Side-chain preferences of a nanobody against Immunity protein 26

A leucine on a helix of Immunity protein 26 lies at the centre of the site considered here, in a nonpolar strip bordered by polar and charged residues. The binder is a nanobody, and both chains are numbered sequentially rather than by an antibody scheme.

Target: MHTTNYYNTFIEVSEDCPVFESEIPQQKGDNKSVALLQFEMISHNPYKYTSDEVLFNIYVLRNNLSPNQKEKEKFFSKGQACLRASPLGKRYGWGIHFDENGRMALYNLDSPEYQKLKGDISLTHLKAMRNKRR

Starting nanobody: QVQLQESGGGLVQAGGSLRLSCAASGSTFSNNFAGWYRQAPGKQREFVAISYRTSTNYAGSVKGRFTISRDNAKNTVYLQMNSLEPEDTAVYYCNVFLGLNAYWGQGTQVTVSA

Backbone model:
Amino acid sequence: MHTTNYYNTFIEVSEDCPVFESEIPQQKGDNKSVALLQFEMISHNPYKYTSDEVLFNIYVLRNNLSPNQKEKEKFFSKGQACLRASPLGKRYGWGIHFDENGRMALYNLDSPEYQKLKGDISLTHLKAMRNKRR
Amino acid sequence: QVQLQESGGGLVQAGGSLRLSCAASGSTFSNNFAGWYRQAPGKQREFVAISYRTSTNYAGSVKGRFTISRDNAKNTVYLQMNSLEPEDTAVYYCNVFLGLNAYWGQGTQVTVSA
């Protein structure tokens, strides 16, 4: 079974993040984007959910699924895109801190808290995936 | 421990309306996913509607006729069912989703007569 969880980790914004302060993802059309749903679930529930929990709940919502054991096993039977790939860190300027239990919270790029976490040598440090190269 | 209690089911003629309620104890609908599902005799339980905060989604067969809503102060989720059809006949279940775990009520019967 695969997992998307990180532990004691700070995912910094991408190398090519286009903003200097965080932005809330905008809704496209009639339905909320995956990025907006990730933002809402994480920002309103700091240190409550792991990455696996957030990604599975959004998968259930967007695909009109019954949240049962069969669907959970199907979802985790293959590798899923992790939060390094999320627009939250790639484009919208949100750092993501994962605690020792893999529970996460968002931090605004231009906040003192972001800088404290960025400088914390006890954490694993990753960057969100770049938006583009070539 | 999470407990869910559905109510509001009954017999209604085609074209009619019903409002289902689901009250929760031991947890809250606030900031959690809440949903309605249904199971007709001999069929698997199927998705009807789901809500997270202001986001909602509906099965295609009920879109435009059913509305999920919530009253967080009463810790209750509702399903307003309009323009009911005989194929809407089923036991309706509510759930709440806590991380990777779903908790289900016991169900309420809805019967739509021609």

That leucine, target L61, initially meets the nanobody's CDR1 and CDR2, while CDR3 reaches toward target F56 and F76. All structures and binding effects described here are computed, not measured. Each round is compared with the parent, the best design up to that point.

The first round makes Y52H in CDR2, where the tyrosine rests on target M41 and hydrogen-bonds to target N45. The substitution is predicted to destabilize the complex greatly. No reliable pose emerges, but a smaller, more polar ring probably covers the methionine poorly.

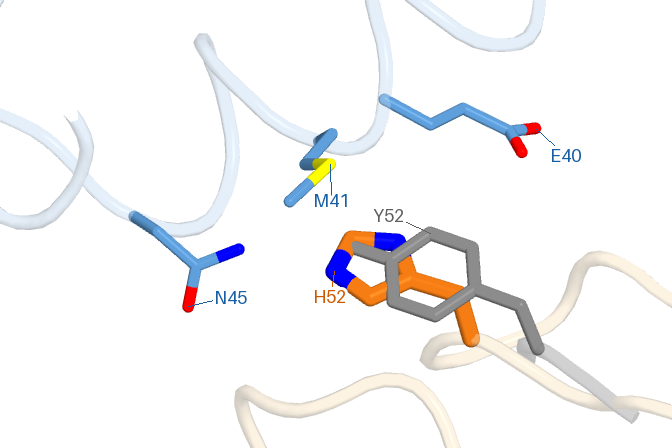
Y52H near target E40, M41 and N45, with the old side chain gray, the new one orange and target residues blue. Only one of the repeated predictions is pictured each time, with dashes for its possible hydrogen bonds; a bond that most other predictions lack is treated as absent in the text.

Round 2 tests N57Y, replacing a CDR2 asparagine that hydrogen-bonds to target N64 and the backbone of target L61. A less stable complex is predicted. The binding geometry is uncertain, though tyrosine may be too bulky so close to the target backbone.

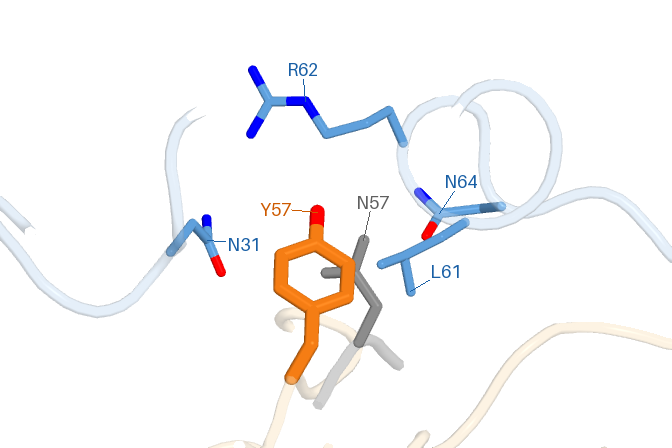
N57Y beside target L61, R62 and N64.

In CDR3, F97 lies against target N57, V60 and P67, and round 3 introduces F97Y. This is predicted to be strongly destabilizing. The variant cannot be placed with confidence; its added hydroxyl plausibly crowds a largely nonpolar surface.

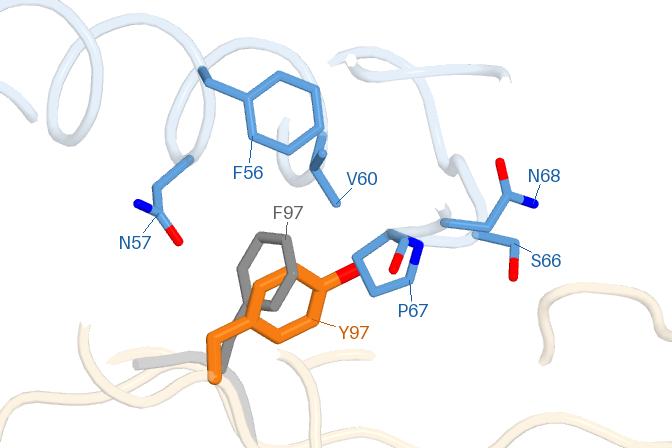
F97Y, superposed on the parent's pose, with target F56, N57, V60 and P67.

Round 4 makes F33E in CDR1, where the ring contacts target M41, N57 and L61. The prediction is a large destabilization, again without a dependable pose. Burying a carboxylate against methionine and leucine would cost it water without offering a countercharge.

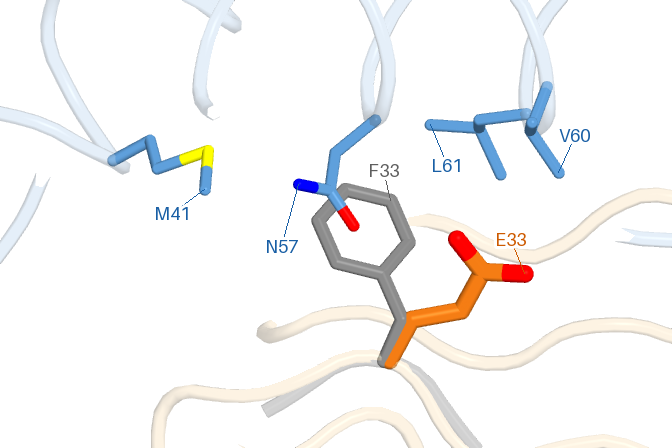
F33E, superposed on the parent's pose, with target M41, N57, V60 and L61.

Round 5 replaces the same ring through F33L. The substitution is predicted to stabilize the complex greatly, and the variant becomes the parent. Leucine keeps target N57 and L61 but exchanges M41 for V60, while binder Y52 gains target L61 and loses its hydrogen bond to N45. A compact aliphatic group seems to fit this helix better than a ring.

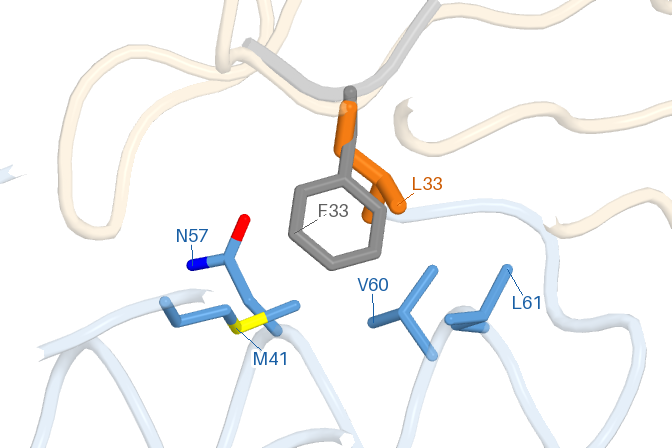
F33L among target M41, N57, V60 and L61.

Round 6 combines N31G/Y52L/R53G. Binder N31 grazes target H44, N45 and Y49, Y52 covers target M41 and L61, and R53 leans on target H44. Together the substitutions are predicted to destabilize the complex. Binder L52 additionally reaches target N57 and I58, but G53 leaves H44. That loss, or the flexibility of the glycines, may outweigh the new packing.

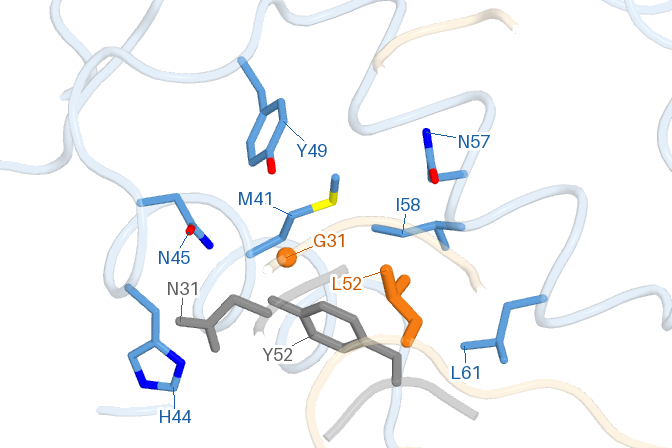
N31G and Y52L near target M41, H44, N45, Y49 and L61.

F97L, in round 7, replaces a ring now touching target F56, N57, V60 and P67. It is predicted to stabilize the complex and is carried forward. Leucine retains the same partners, and binder N95 gains target P67, although Y52 leaves target L61. The smaller side chain may let CDR3 settle more comfortably.

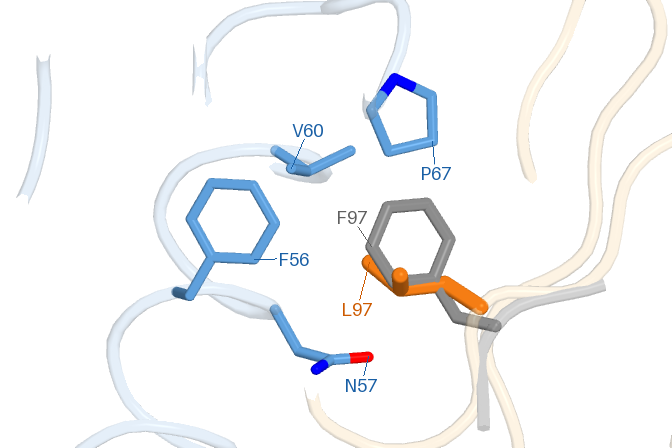
F97L against target F56, N57, V60 and P67.

Round 8 makes N32I/Y52M/L100S. Binder N32 hydrogen-bonds to target Y49, Y52 contacts target M41, and L100 nestles among target E53, F56, K72 and F76. Destabilization is predicted. Binder I32 only brushes Y49, M52 shifts to target L61, and S100 hydrogen-bonds to K72 but abandons the aromatic rings. Lost nonpolar burial is a likely cost, though it is not isolated.

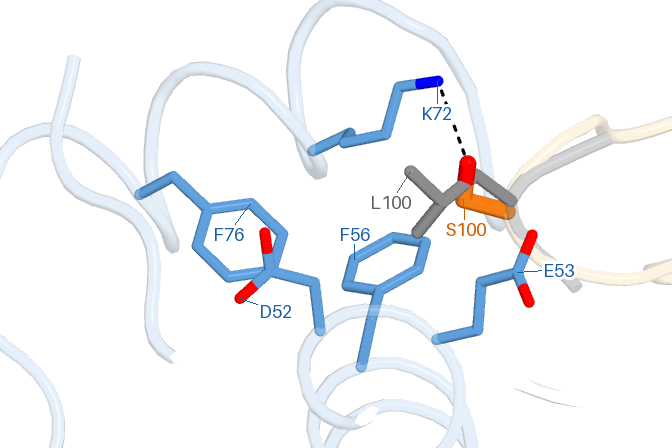
L100S with target E53, F56, K72 and F76.

In round 9, T54S alters a CDR2 threonine hydrogen-bonded to target K32. Predicted stability is essentially unchanged, so the parent stands. Serine keeps the bond, suggesting that the methyl group contributes little.

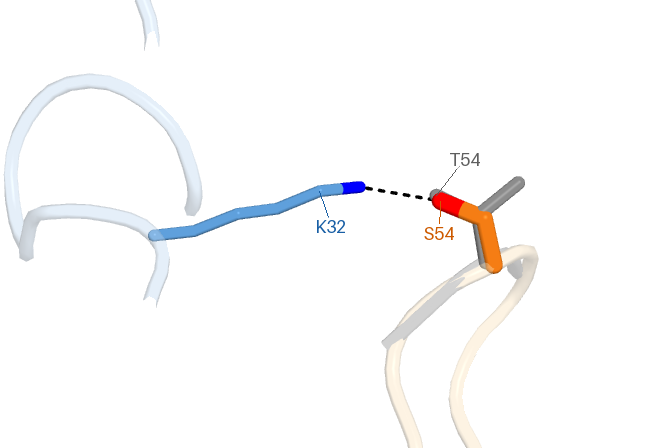
T54S beside target K32.

Round 10 joins L33F/I50M/L100I. Binder L33 and I50 both contact target V60 and L61, and L100 occupies the patch around target F56 and F76. The set is predicted to destabilize the complex severely. Binder F33 trades V60 for target M41 and N57, M50 keeps its partners, and I100 keeps its packing but loses a backbone hydrogen bond to target K72. Reversing round 5 probably explains much of the result.

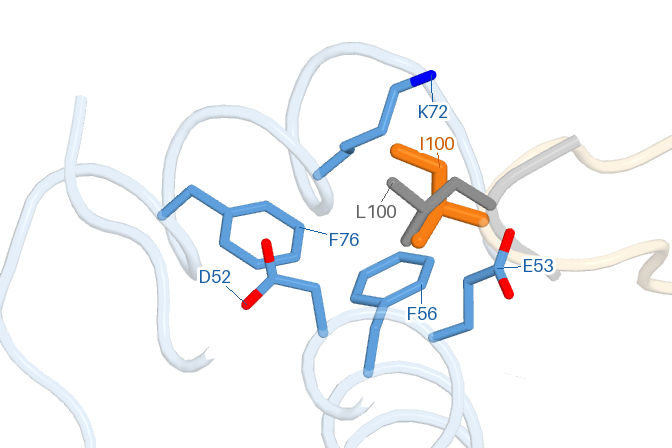
L100I with target E53, F56, K72 and F76.

Round 11 introduces N31S/G99R/L100A. Binder N31 skims target H44 and N45, the G99 backbone hydrogen-bonds to target N57, and L100 sits as before. The complex is predicted to be destabilized. The S31 backbone bonds to target Y49, and R99 forms a salt bridge with target E53 but approaches the like-charged target R103. Binder A100 retains only target K72, so the new polar contacts may not repay the vacated aromatic patch.

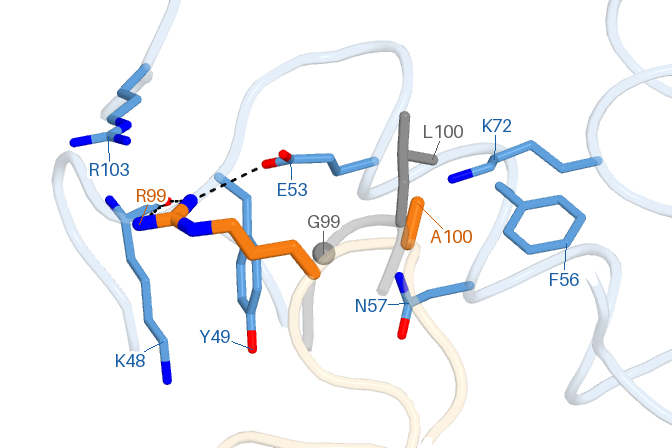
G99R and L100A near target Y49, E53, F56, K72 and R103.

Y58D, in round 12, changes a CDR2 tyrosine with only a glancing contact to target N64. The predicted effect is neutral, and the parent is kept. Aspartate finds no lasting partner, consistent with a peripheral position.

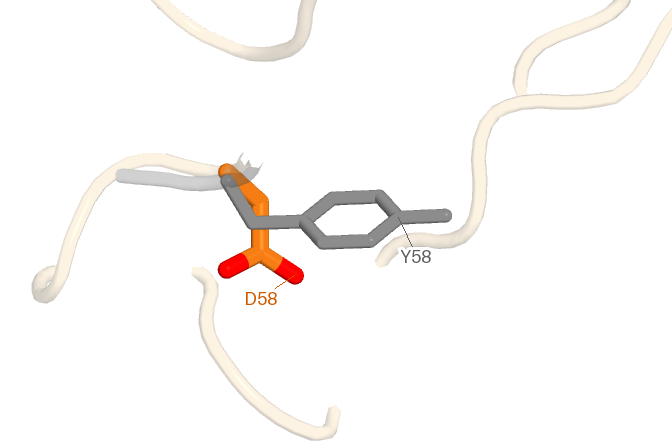
Y58D, with no target residue near enough to draw.

Round 13 makes G99V, at the glycine whose backbone bonds to target N57. A large destabilization is predicted. Valine preserves that bond and adds contacts with target Y49 and E53, so the contacts do not explain the result. A branched side chain may strain a loop conformation that glycine adopts easily.

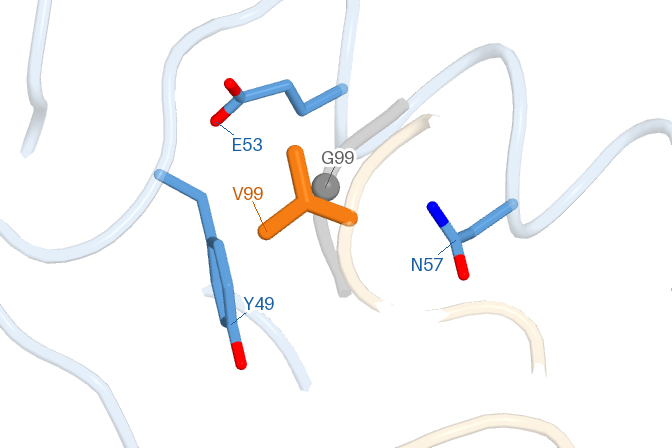
G99V near target Y49, E53 and N57.

Round 14 tests I50L in CDR2, where isoleucine rests on target V60 and L61. The complex is predicted to be about as stable as before, and the parent remains. Leucine keeps those contacts and adds target N64, so either isomer appears adequate.

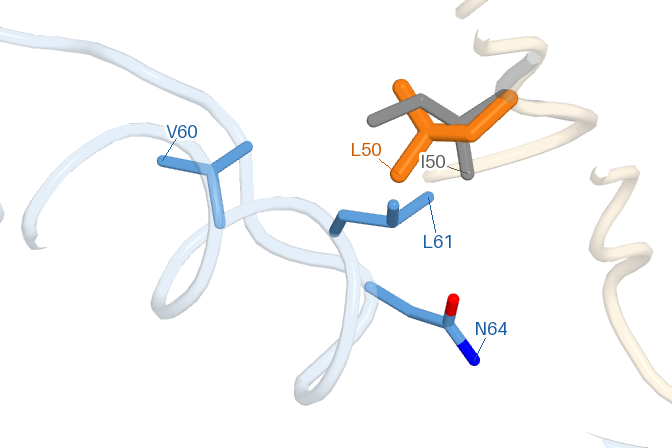
I50L against target V60, L61 and N64.

Round 15 combines I50F/R53S/L97Y. Binder I50 touches target V60 and L61, R53 pairs with target E40 and hydrogen-bonds to H44, and L97 spans target F56, N57, V60 and P67. The combination is predicted to destabilize the complex greatly. No trustworthy pose results; tyrosine at 97 is suspect given round 3, although the other substitutions may contribute.

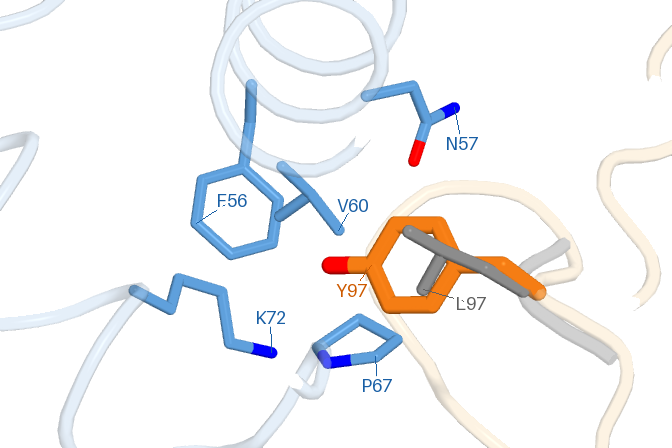
L97Y with target F56, N57, V60 and P67.

Round 16 makes Y52M/N57V/L97M, affecting the contact of Y52 with target M41, the hydrogen bonds of binder N57 to target L61 and N64, and the packing of L97 just described. No appreciable change is predicted, and the parent is retained. Binder M52 keeps M41, V57 loses the hydrogen bonds, and M97 holds only target F56 and P67. New bonds from binder N32 to target K48 and binder T54 to target E40 may compensate.

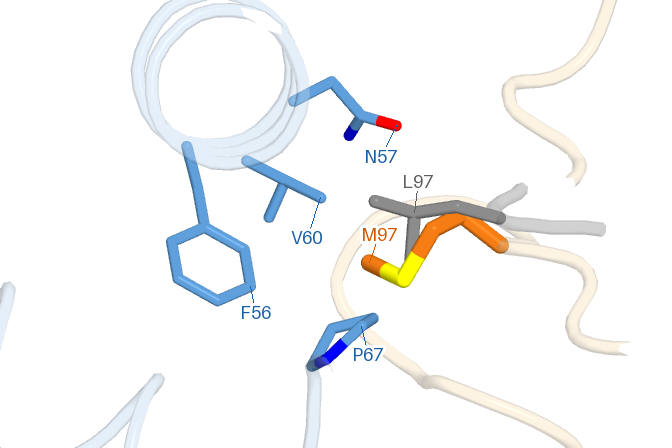
L97M with target F56, N57, V60 and P67.

Round 17 introduces A34V/R53E/L100F. Binder A34 has no persistent target contact, R53 engages target E40 and H44, and L100 lies among target E53, F56, K72 and F76. These substitutions are predicted to stabilize the complex and are adopted. Binder V34 remains out of contact, and binder E53 keeps a hydrogen bond to H44 despite facing the like charge of E40. Binder F100 loses the backbone bond to K72 but extends its packing to target D52, and binder N31 gains a bond to the H44 backbone. Fuller aromatic packing is a plausible cause, but no substitution is tested alone.

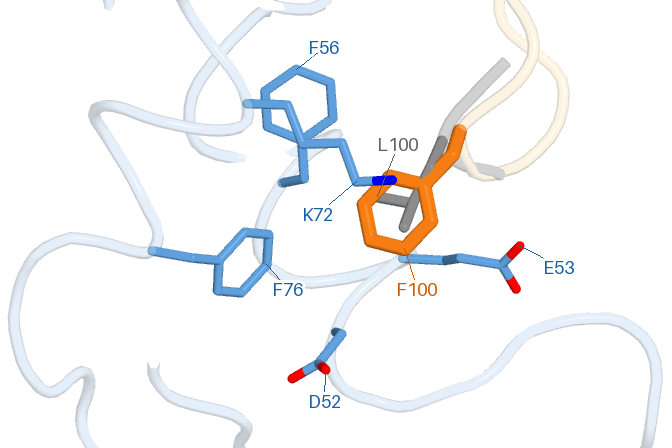
L100F among target D52, E53, F56, K72 and F76.

The best design overall carries F33L/A34V/R53E/F97L/L100F. It is predicted to form a far more stable complex than the starting nanobody, with a confidently modelled interface.

Final nanobody: QVQLQESGGGLVQAGGSLRLSCAASGSTFSNNLVGWYRQAPGKQREFVAISYETSTNYAGSVKGRFTISRDNAKNTVYLQMNSLEPEDTAVYYCNVLLGFNAYWGQGTQVTVSA

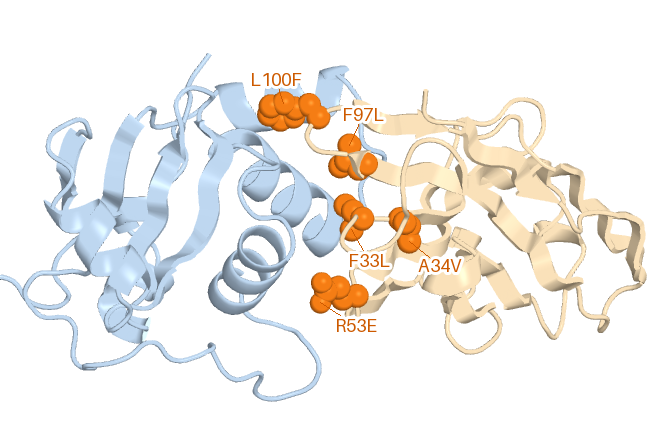
The final complex, with the target pale blue, the binder pale orange and side chains that differ from the start as orange spheres.

The predictions favor compact aliphatic side chains along the target helix bearing F56, V60 and L61: leucine at binder positions 33 and 97, and isoleucine or leucine at 50. They favor a large nonpolar residue at binder 100, against target F56 and F76, and glycine at 99. Binder 52 suits tyrosine, or perhaps methionine, over target M41, while framework Y37, F47 and W104 cover the target loop from N64 to P67. At the rim, the favored design keeps hydrogen bonds from binder N32 to target Y49, T54 to target K32 and binder N57 to target N64, but does without a salt bridge to target E40. The predictions argue against glutamate or phenylalanine at binder 33, histidine at 52, tyrosine at 57 or 97 and valine at 99, and, less certainly, against small residues at 100.